Biochemist: The target is NlpE, a copper resistance protein from Polaribacter, possibly just one domain of it.
Target sequence: MKSILKILVVVCMFFLSCKSNEAIDVTGIYTGEFPCGDCAGIEQKMTLNADSTFVLERVYKGKGDGNVFKESGKYLVVEGKLVLDIKTSPFKYKIGENFIELLDIDGNIIKSDLNYKLIKQN
Starting antibody Fv, heavy chain (HC) and light chain (LC): VH: EVQLVESGGGLVQPGGSLRLSCAASGFTLRLFGIHWVRQAPGKGLEWVGWILSELSFKNYADSVKGRFTISADTSKNTAYLQMNSLRAEDTAVYYCAREYDRGPGPGPPRGGLDYWGQGTLVTVSS VL: DIQMTQSPSSLSASVGDRVTITCRASQDIDNYLAWYQQKPGKAPKLLIYSASTLQSGVPSRFSGSGSGTDFTLTISSLQPEDFATYYCQQVYSAIFTFGQGTKVEIK

This is the structural model for those sequences.
């Protein structure tokens, strides 16, 4: 009776630890609109590929000729956060179930009433 | 209309302090990189530092690091340059300027400084 | 820090001349290069960003070219209002260094 309970507790703790540390699959296409200080909004499409590459496409609504600005590179998952491995701008995102959310320089939730989530598409 | 207006310049003794203001209108300051650039009399442009307050990004030139602090008050749409331990070589016209292509979000800077204030003169002299 | 070196430091030219100013980065900065014009007593004015894209309202006689480490600003036919000092700036890194400037003077 005591031995069975000890075994079950150990298995649960080990299993929970293993699940929380296993692969976080962030692959997919994420879209959303970020704030723009001098335009109607910044439409974004983030493609996260299985080979750990990303493509980020941005369109500034109501500004310029509707050009698409592309950025591409590698991404990492570090301590449960998505990190874009860009030499000039290593941005971090919180990983949610069906979204990613831009974080500030310190890896904290941006303290703002504005939207910084990109929602996963099918 | 996008405008930036610097204020707070003046005469100060070496070792003194001064705070410059950069009042912005026509855009939401917290969503843009705001830069400070200085120009000593008869000299070229020298980048001082910048802030993107929405993401808590800041950086400074080595020549001012530890002495100068850039901050913003988003409710007033205003950025600040706090200058401490001033030296004679800090004598310059100080400009604030807006970074065009920074925006709050991922991606490298791609634009330049598209709007500049008129500048405010800081003179550090005994 | 990324050092930006302009050539020449100054030049003399006449109205109608073709003027070429160069800027060299100490490392590859892709196309993250801006050009500015500054007249005495005035704030700088953005002319070109992304190495070759003309800022709105800038006359078409101004053009920019280059990528990587070597960049050029060209004025195809110099006008009286173009006598000024020109600066390049890298916007690649989080330390946004300027070139030392090129003064364009009337001959």
């Amino acid at each position: 009776m005591k031995s069975i309970l000890k075994i079950l507790v150990v298995v649960c703790m080990f299993f929970l630890s293993c699940k929380s540390n296993e692969a976080i699959d962030v692959t997919g296409i994420y879209t959303g609109e970020f704030p723009c200080g001098d335009c109607a909004g910044i439409e974004q499409k983030m493609t996260l590929n299985a080979d750990s590459t990303f493509v980020l496409e941005r369109v500034y609504k109501g500004k310029g000729d509707g050009n698409v600005f592309k950025e591409s590179g590698k991404y990492l998952v570090v301590e449960g956060k998505l990190v874009l491995d860009i030499k000039t701008s290593p941005f971090k995102y919180k990983i949610g179930e069906n979204f990613i959310e831009l974080l500030d320089i310190d890896g904290n939730i941006i303290k703002s009433d504005l939207n910084y989530k990109l929602i996963k598409q099918n | 209309e996008v405008q930036l207006v610097e204020s707070g310049g003046g005469l100060v003794q070496p070792g003194g302090s001064l705070r410059l203001s950069c009042a912005a209108s026509g855009f939401t300051l917290r969503l843009f990189g705001i830069h400070w650039v200085r120009q000593a009399p008869g000299k070229g442009l020298e980048w001082v530092g910048w802030i993107l307050s929405e993401l808590s990004f800041k950086n400074y030139a080595d020549s001012v690091k530890g002495r100068f602090t850039i901050s913003a008050d988003t409710s007033k749409n205003t950025a600040y340059l706090q200058m401490n331990s001033l030296r004679a070589e800090d004598t310059a016209v100080y400009y604030c300027a807006r970074e065009y292509d920074r925006g709050p979000g991922p991606g490298p800077p791609r634009g330049g400084l598209d709007y500049w204030g008129q500048g405010t003169l800081v003179t550090v002299s005994s | 820090d990324i050092q930006m070196t302009q050539s020449p430091s100054s030049l003399s030219a006449s109205v109608g001349d073709r003027v070429t100013i160069t800027c060299r980065a100490s490392q590859d900065i892709d196309n993250y290069l801006a050009w500015y014009q500054q007249k005495p007593g005035k704030a700088p004015k953005l002319l070109i960003y992304s190495a070759s894209t003309l800022q709105s309202g800038v006359p078409s006689r101004f053009s920019g070219s280059g990528s990587g480490t070597d960049f050029t600003l060209t004025i195809s036919s110099l006008q009286p209002e173009d006598f000024a000092t020109y600066y390049c700036q890298q916007v690649y890194s989080a330390i946004f260094t300027f070139g030392q400037g090129t003064k364009v003077e009337i001959k």
Where is the site?

Structural biologist: It spans hydrophobic strand residues, including L56 and L84, and loops bearing G37, D38, F91, I105 and D113. Numbering runs sequentially along each chain, without an antibody scheme. All structures and binding changes here are computed, not measured.

Biochemist: The start is our incumbent. What about HC P to K at position 106 and G to K at 107?

Structural biologist: P106 rests against target L56, F91 and Y93, while G107 grazes S89 and F91. The variant ranks worse. K106 lies against target Y60 instead, K107 brushes F69, and HC R98 loses its salt bridge to D38. Lysine probably suits the hydrophobic patch poorly.

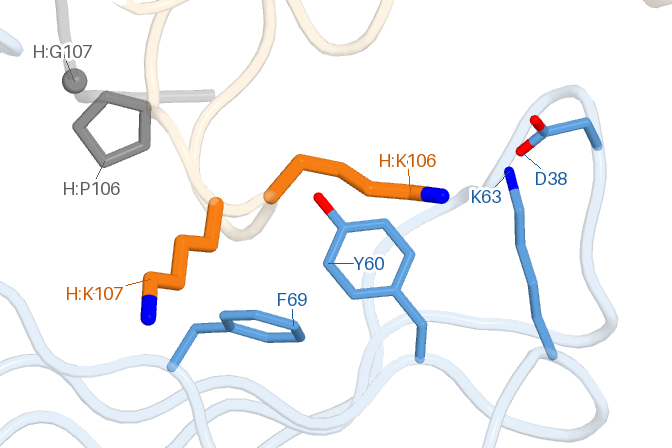
HC P to K at 106 and G to K at 107 near target D38, Y60, K63 and F69, with old side chains gray (overlaid on the new pose), new ones orange and target residues blue. Throughout, dashed lines are the polar contacts of just the one model drawn; the discussion ignores those that don't recur across predictions.

Biochemist: And HC T to I at position 28, S to G at 56 and F to Y at 57?

Structural biologist: T28 hydrogen-bonds to target G37, backbone to backbone. S56 skims D104 and I105, and F57 contacts F91 and I105. Predicted affinity is about unchanged, so the incumbent stays. I28 only grazes G37, while G56 and Y57 remain beside I105.

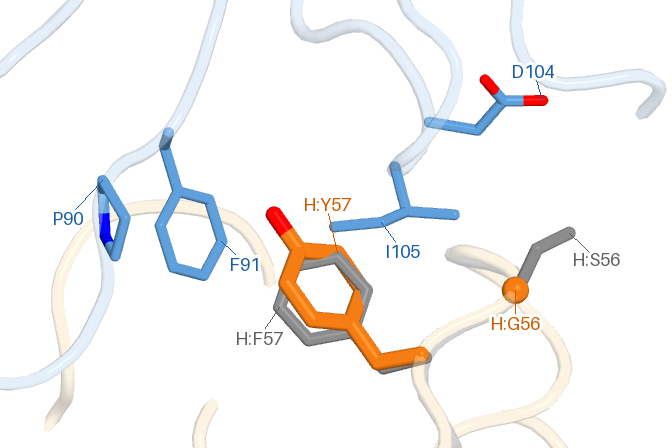
HC F to Y at 57 and S to G at 56, with target P90, F91, D104 and I105.

Biochemist: Suppose the same edits at 56 and 57 come with HC P to Q at position 104?

Structural biologist: P104 lies against target Y116. This is a better predicted binder, and all three edits carry forward. Q104 keeps that contact. In a shifted pose, Y57 contacts target F91 and I105 and hydrogen-bonds to the backbone of K92, L103 and D104. Its hydroxyl may help, but the same tyrosine made no such bonds before, so no edit earns sole credit.

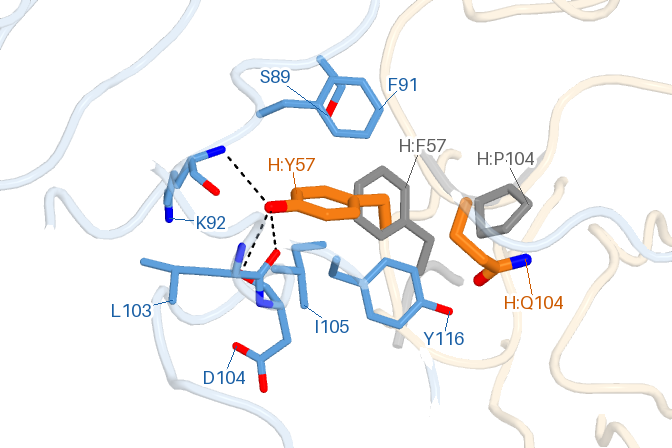
HC F to Y at 57 and P to Q at 104, with target F91, K92, L103, D104 and Y116.

Biochemist: What of HC R to N at position 30 and L to V at 31?

Structural biologist: R30 forms a salt bridge with target D113, hydrogen-bonds to S112 and touches L114. L31 covers P35 and G37. Predicted affinity is far lower. V31 still reaches P35, plus C36, but N30 makes no lasting contact. Short, neutral asparagine probably cannot replace arginine's reach and charge.

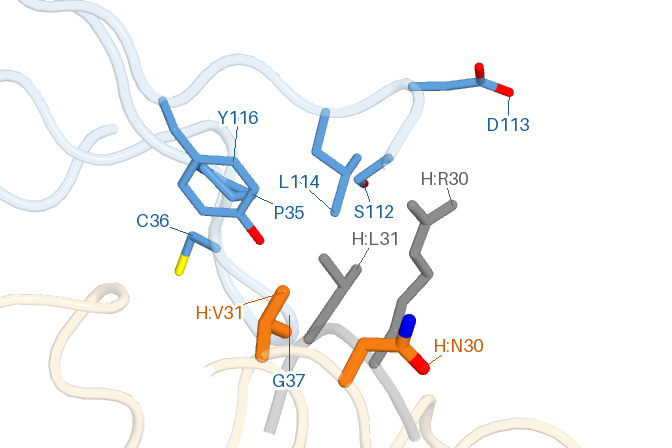
HC R to N at 30 and L to V at 31, with target P35, C36, D113 and L114.

Biochemist: How about HC T to I at position 28 with P to T at 109?

Structural biologist: Neither has a stable target contact in the incumbent. The variant ranks lower. I28 engages target G37 and T109 stays unengaged, but the pose moves, parting HC R30 from L114 and HC L52 from F91. Losing proline may loosen CDR-H3.

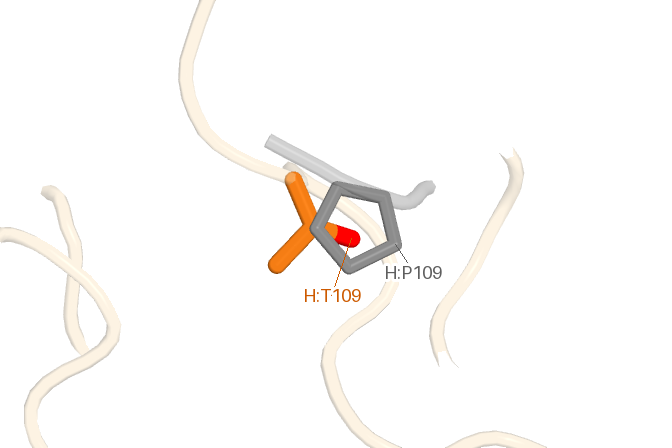
HC P to T at 109, with no target residue close enough to draw.

Biochemist: And HC Y to I at position 100 with P to A at 106?

Structural biologist: Y100 brushes target D38 and K63, and P106 nestles among L56, L84, I86 and F91. The result is a poorer predicted binder. I100 loses touch and A106 retains only L84, suggesting that alanine underfills the patch.

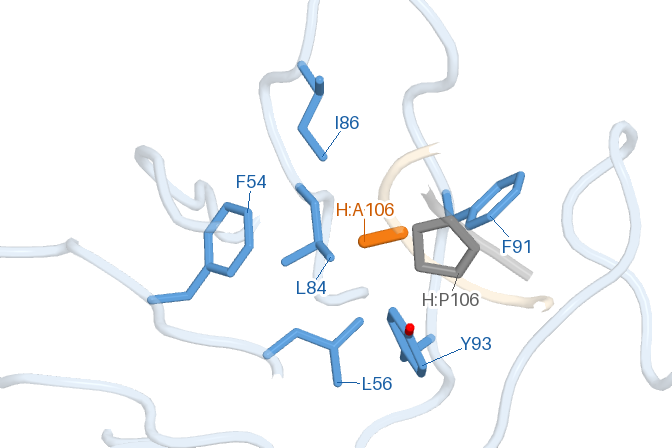
HC P to A at 106, with target L56, L84, I86 and F91.

Biochemist: Take HC F to L at position 32, G to H at 105 and P to K at 108.

Structural biologist: F32 lies over target G37 and D38, G105 skims F91 and L102, and P108 skims R58 and E71. This ranks far worse. The pose shifts, L32 keeps only G37, and neither H105 nor K108 holds a contact. Replacing glycine and proline may reshape the loop, though the lost aromatic ring could also matter.

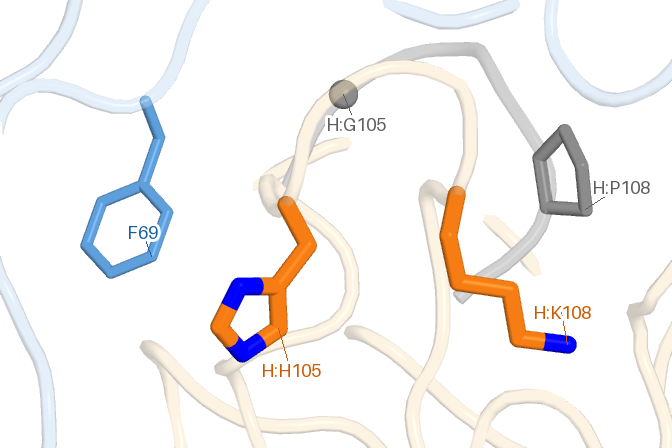
HC G to H at 105 and P to K at 108, with target F69 and the old binder overlaid on the new pose.

Biochemist: What happens with HC R to H at position 30, G to R at 56 and G to Y at 103?

Structural biologist: R30 holds target S112, D113 and L114, while G56 grazes I105 and G103 grazes I42. Predicted affinity is lower. R56 gains salt bridges to target D104 and D106, but H30 merely brushes L114, and Y103 just reaches F91. HC Y57 also loses its bonds to K92 and L103. The new charge pairs apparently cannot offset these losses.

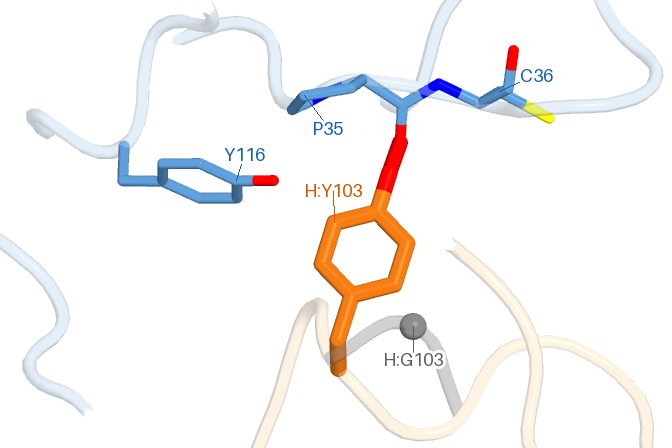
HC G to Y at 103, with target P35, C36 and Y116 and the old binder overlaid on the new pose.

Biochemist: Consider HC L to Y at position 52 and Y to M at 57, plus LC S to Q at 93.

Structural biologist: L52 touches target F91, Y57 engages F91, I105 and the nearby backbone, and LC S93 skims T88. It ranks lower. Y52 and Q93 make no persistent contact, and M57 keeps only I105. Methionine lacks tyrosine's ring and hydroxyl, which may contribute.

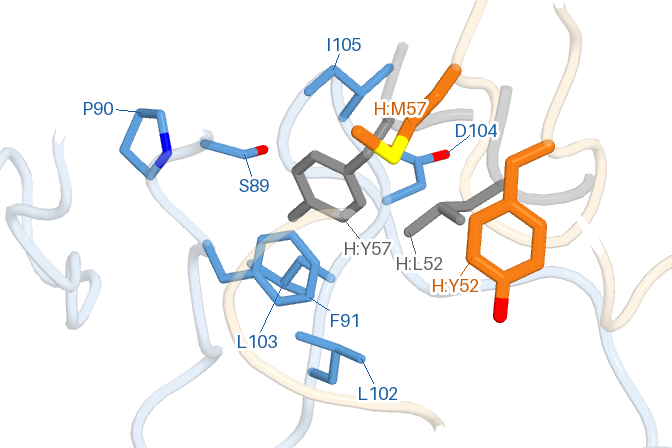
HC Y to M at 57 and L to Y at 52, with target F91, L103, D104 and I105.

Biochemist: And HC E to L at position 99, Y to L at 100 and P to S at 106?

Structural biologist: E99 has no regular target partner, Y100 brushes D38 and K63, and P106 occupies the hydrophobic patch. This is a poorer predicted binder. The leucines add no contacts, and S106 trades the patch for a backbone hydrogen bond to target R58, probably a poor exchange.

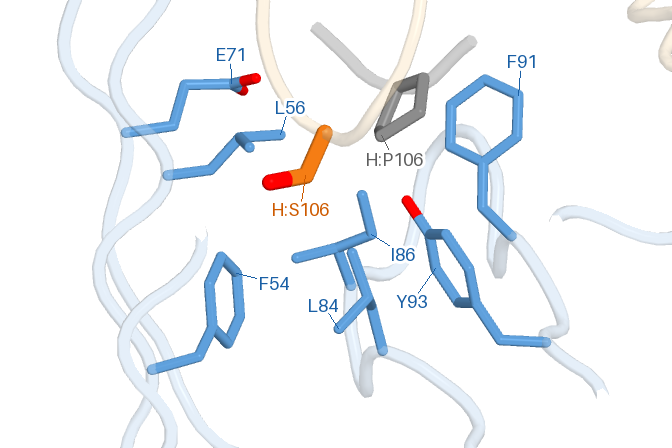
HC P to S at 106, with target F54, L56, L84, I86 and F91.

Biochemist: What about HC T to I at position 28 with E to Q at 99?

Structural biologist: Neither maintains a target contact in the incumbent. Predicted affinity is higher, and both edits join the incumbent. I28 lies against target G37 with a backbone hydrogen bond. As the pose shifts, HC R98 regains D38, and HC L55 replaces L52 and Y57 against F91. Q99 stays unengaged, so removing its charge may act indirectly. I28 also appeared in variants that brought no gain, so it cannot take the credit alone.

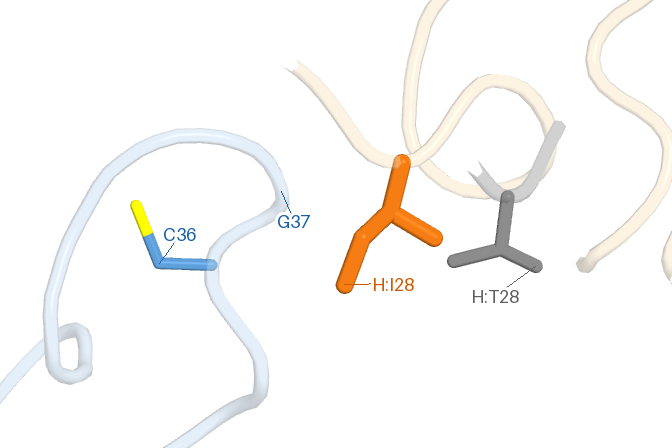
HC T to I at 28, with target C36 and G37.

Biochemist: Now HC P to S at position 106 and R to P at 110, with LC N to D at 31?

Structural biologist: P106 now contacts target F54, L56, E71, L84 and I86. R110 touches T88, and LC N31 has no stable partner. The variant ranks far lower. The pose moves, S106 hydrogen-bonds to target R58, and neither P110 nor D31 engages. Vacating the hydrophobic patch again looks costly.

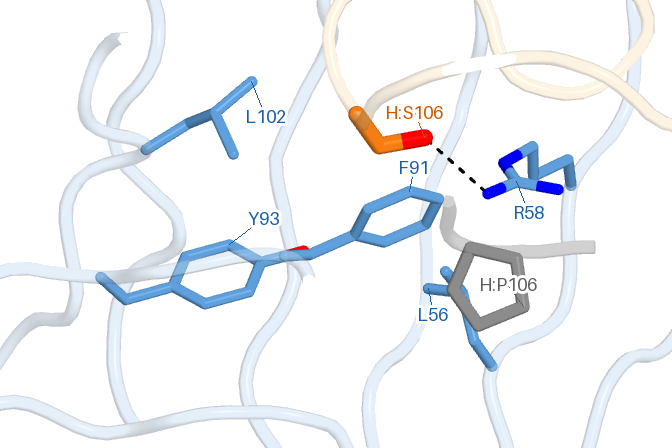
HC P to S at 106, with target L56, R58 and F91 and the old binder overlaid on the new pose.

Biochemist: How do HC D to S at position 101 and G to N at 107 fare?

Structural biologist: D101 makes a backbone hydrogen bond with target Y60, and G107 skims I86, S89 and F91. Predicted affinity is much lower. N107 leans on F91, but S101 disengages, HC R102 leaves Y60 and HC P106 leaves F54. A side chain at 107 may disturb the loop's fit, though neither edit is isolated.

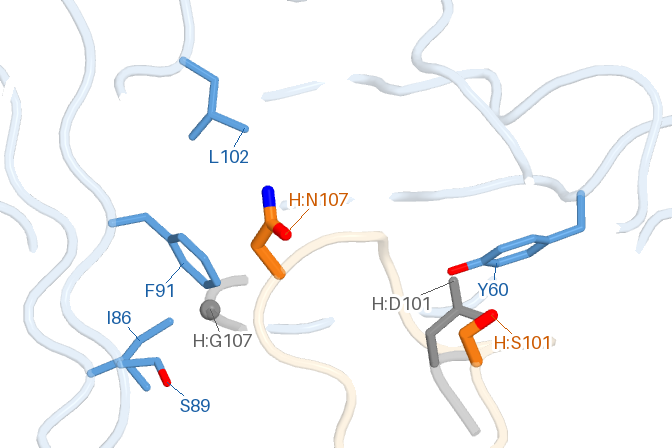
HC G to N at 107 and D to S at 101, with target Y60, I86, S89 and F91.

Biochemist: And HC P to T at position 109 with G to P at 112?

Structural biologist: Neither holds a target contact. This is a far poorer predicted binder. T109 reaches target F91 and P112 stays unengaged, while HC P106 loses F54 and HC P108 loses S89. Both edits alter backbone freedom, so a changed loop shape is plausible.

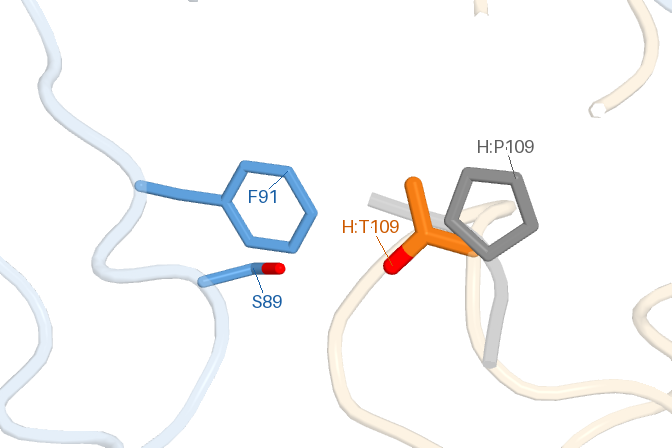
HC P to T at 109, with target S89 and F91.

Biochemist: Which design is best overall?

Structural biologist: The one carrying HC I28, G56, Y57, Q99 and Q104. It ranks far better than the start, with a confidently predicted interface.
Its sequence: VH: EVQLVESGGGLVQPGGSLRLSCAASGFILRLFGIHWVRQAPGKGLEWVGWILSELGYKNYADSVKGRFTISADTSKNTAYLQMNSLRAEDTAVYYCARQYDRGQGPGPPRGGLDYWGQGTLVTVSS VL: DIQMTQSPSSLSASVGDRVTITCRASQDIDNYLAWYQQKPGKAPKLLIYSASTLQSGVPSRFSGSGSGTDFTLTISSLQPEDFATYYCQQVYSAIFTFGQGTKVEIK

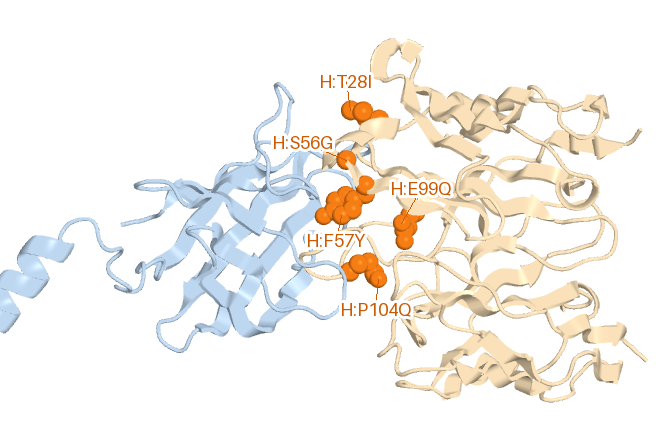
The final complex, with target pale blue, binder pale orange and changed side chains as orange spheres.

Biochemist: So what does this target want?

Structural biologist: The predictions favor proline at HC 106 against the hydrophobic patch around target L56, L84 and I86, and a long, positive side chain at HC 30 for D113. Nonpolar HC I28, L31 and F32 cover the G37 loop, while HC L55 and Y57 meet I105. Polar support comes from HC R98 and R102 at target D38, HC D101 at Y60, and HC E54 at S112 and Y116. LC Y32 and Y92 rest on T88.

Since edits came in groups, individual roles remain inferences. Still, the predictions favor avoiding small, polar or charged replacements at HC 106, shorter residues at HC 30, and changes to the glycines and prolines of HC 105 to 109, even where they seem to touch little.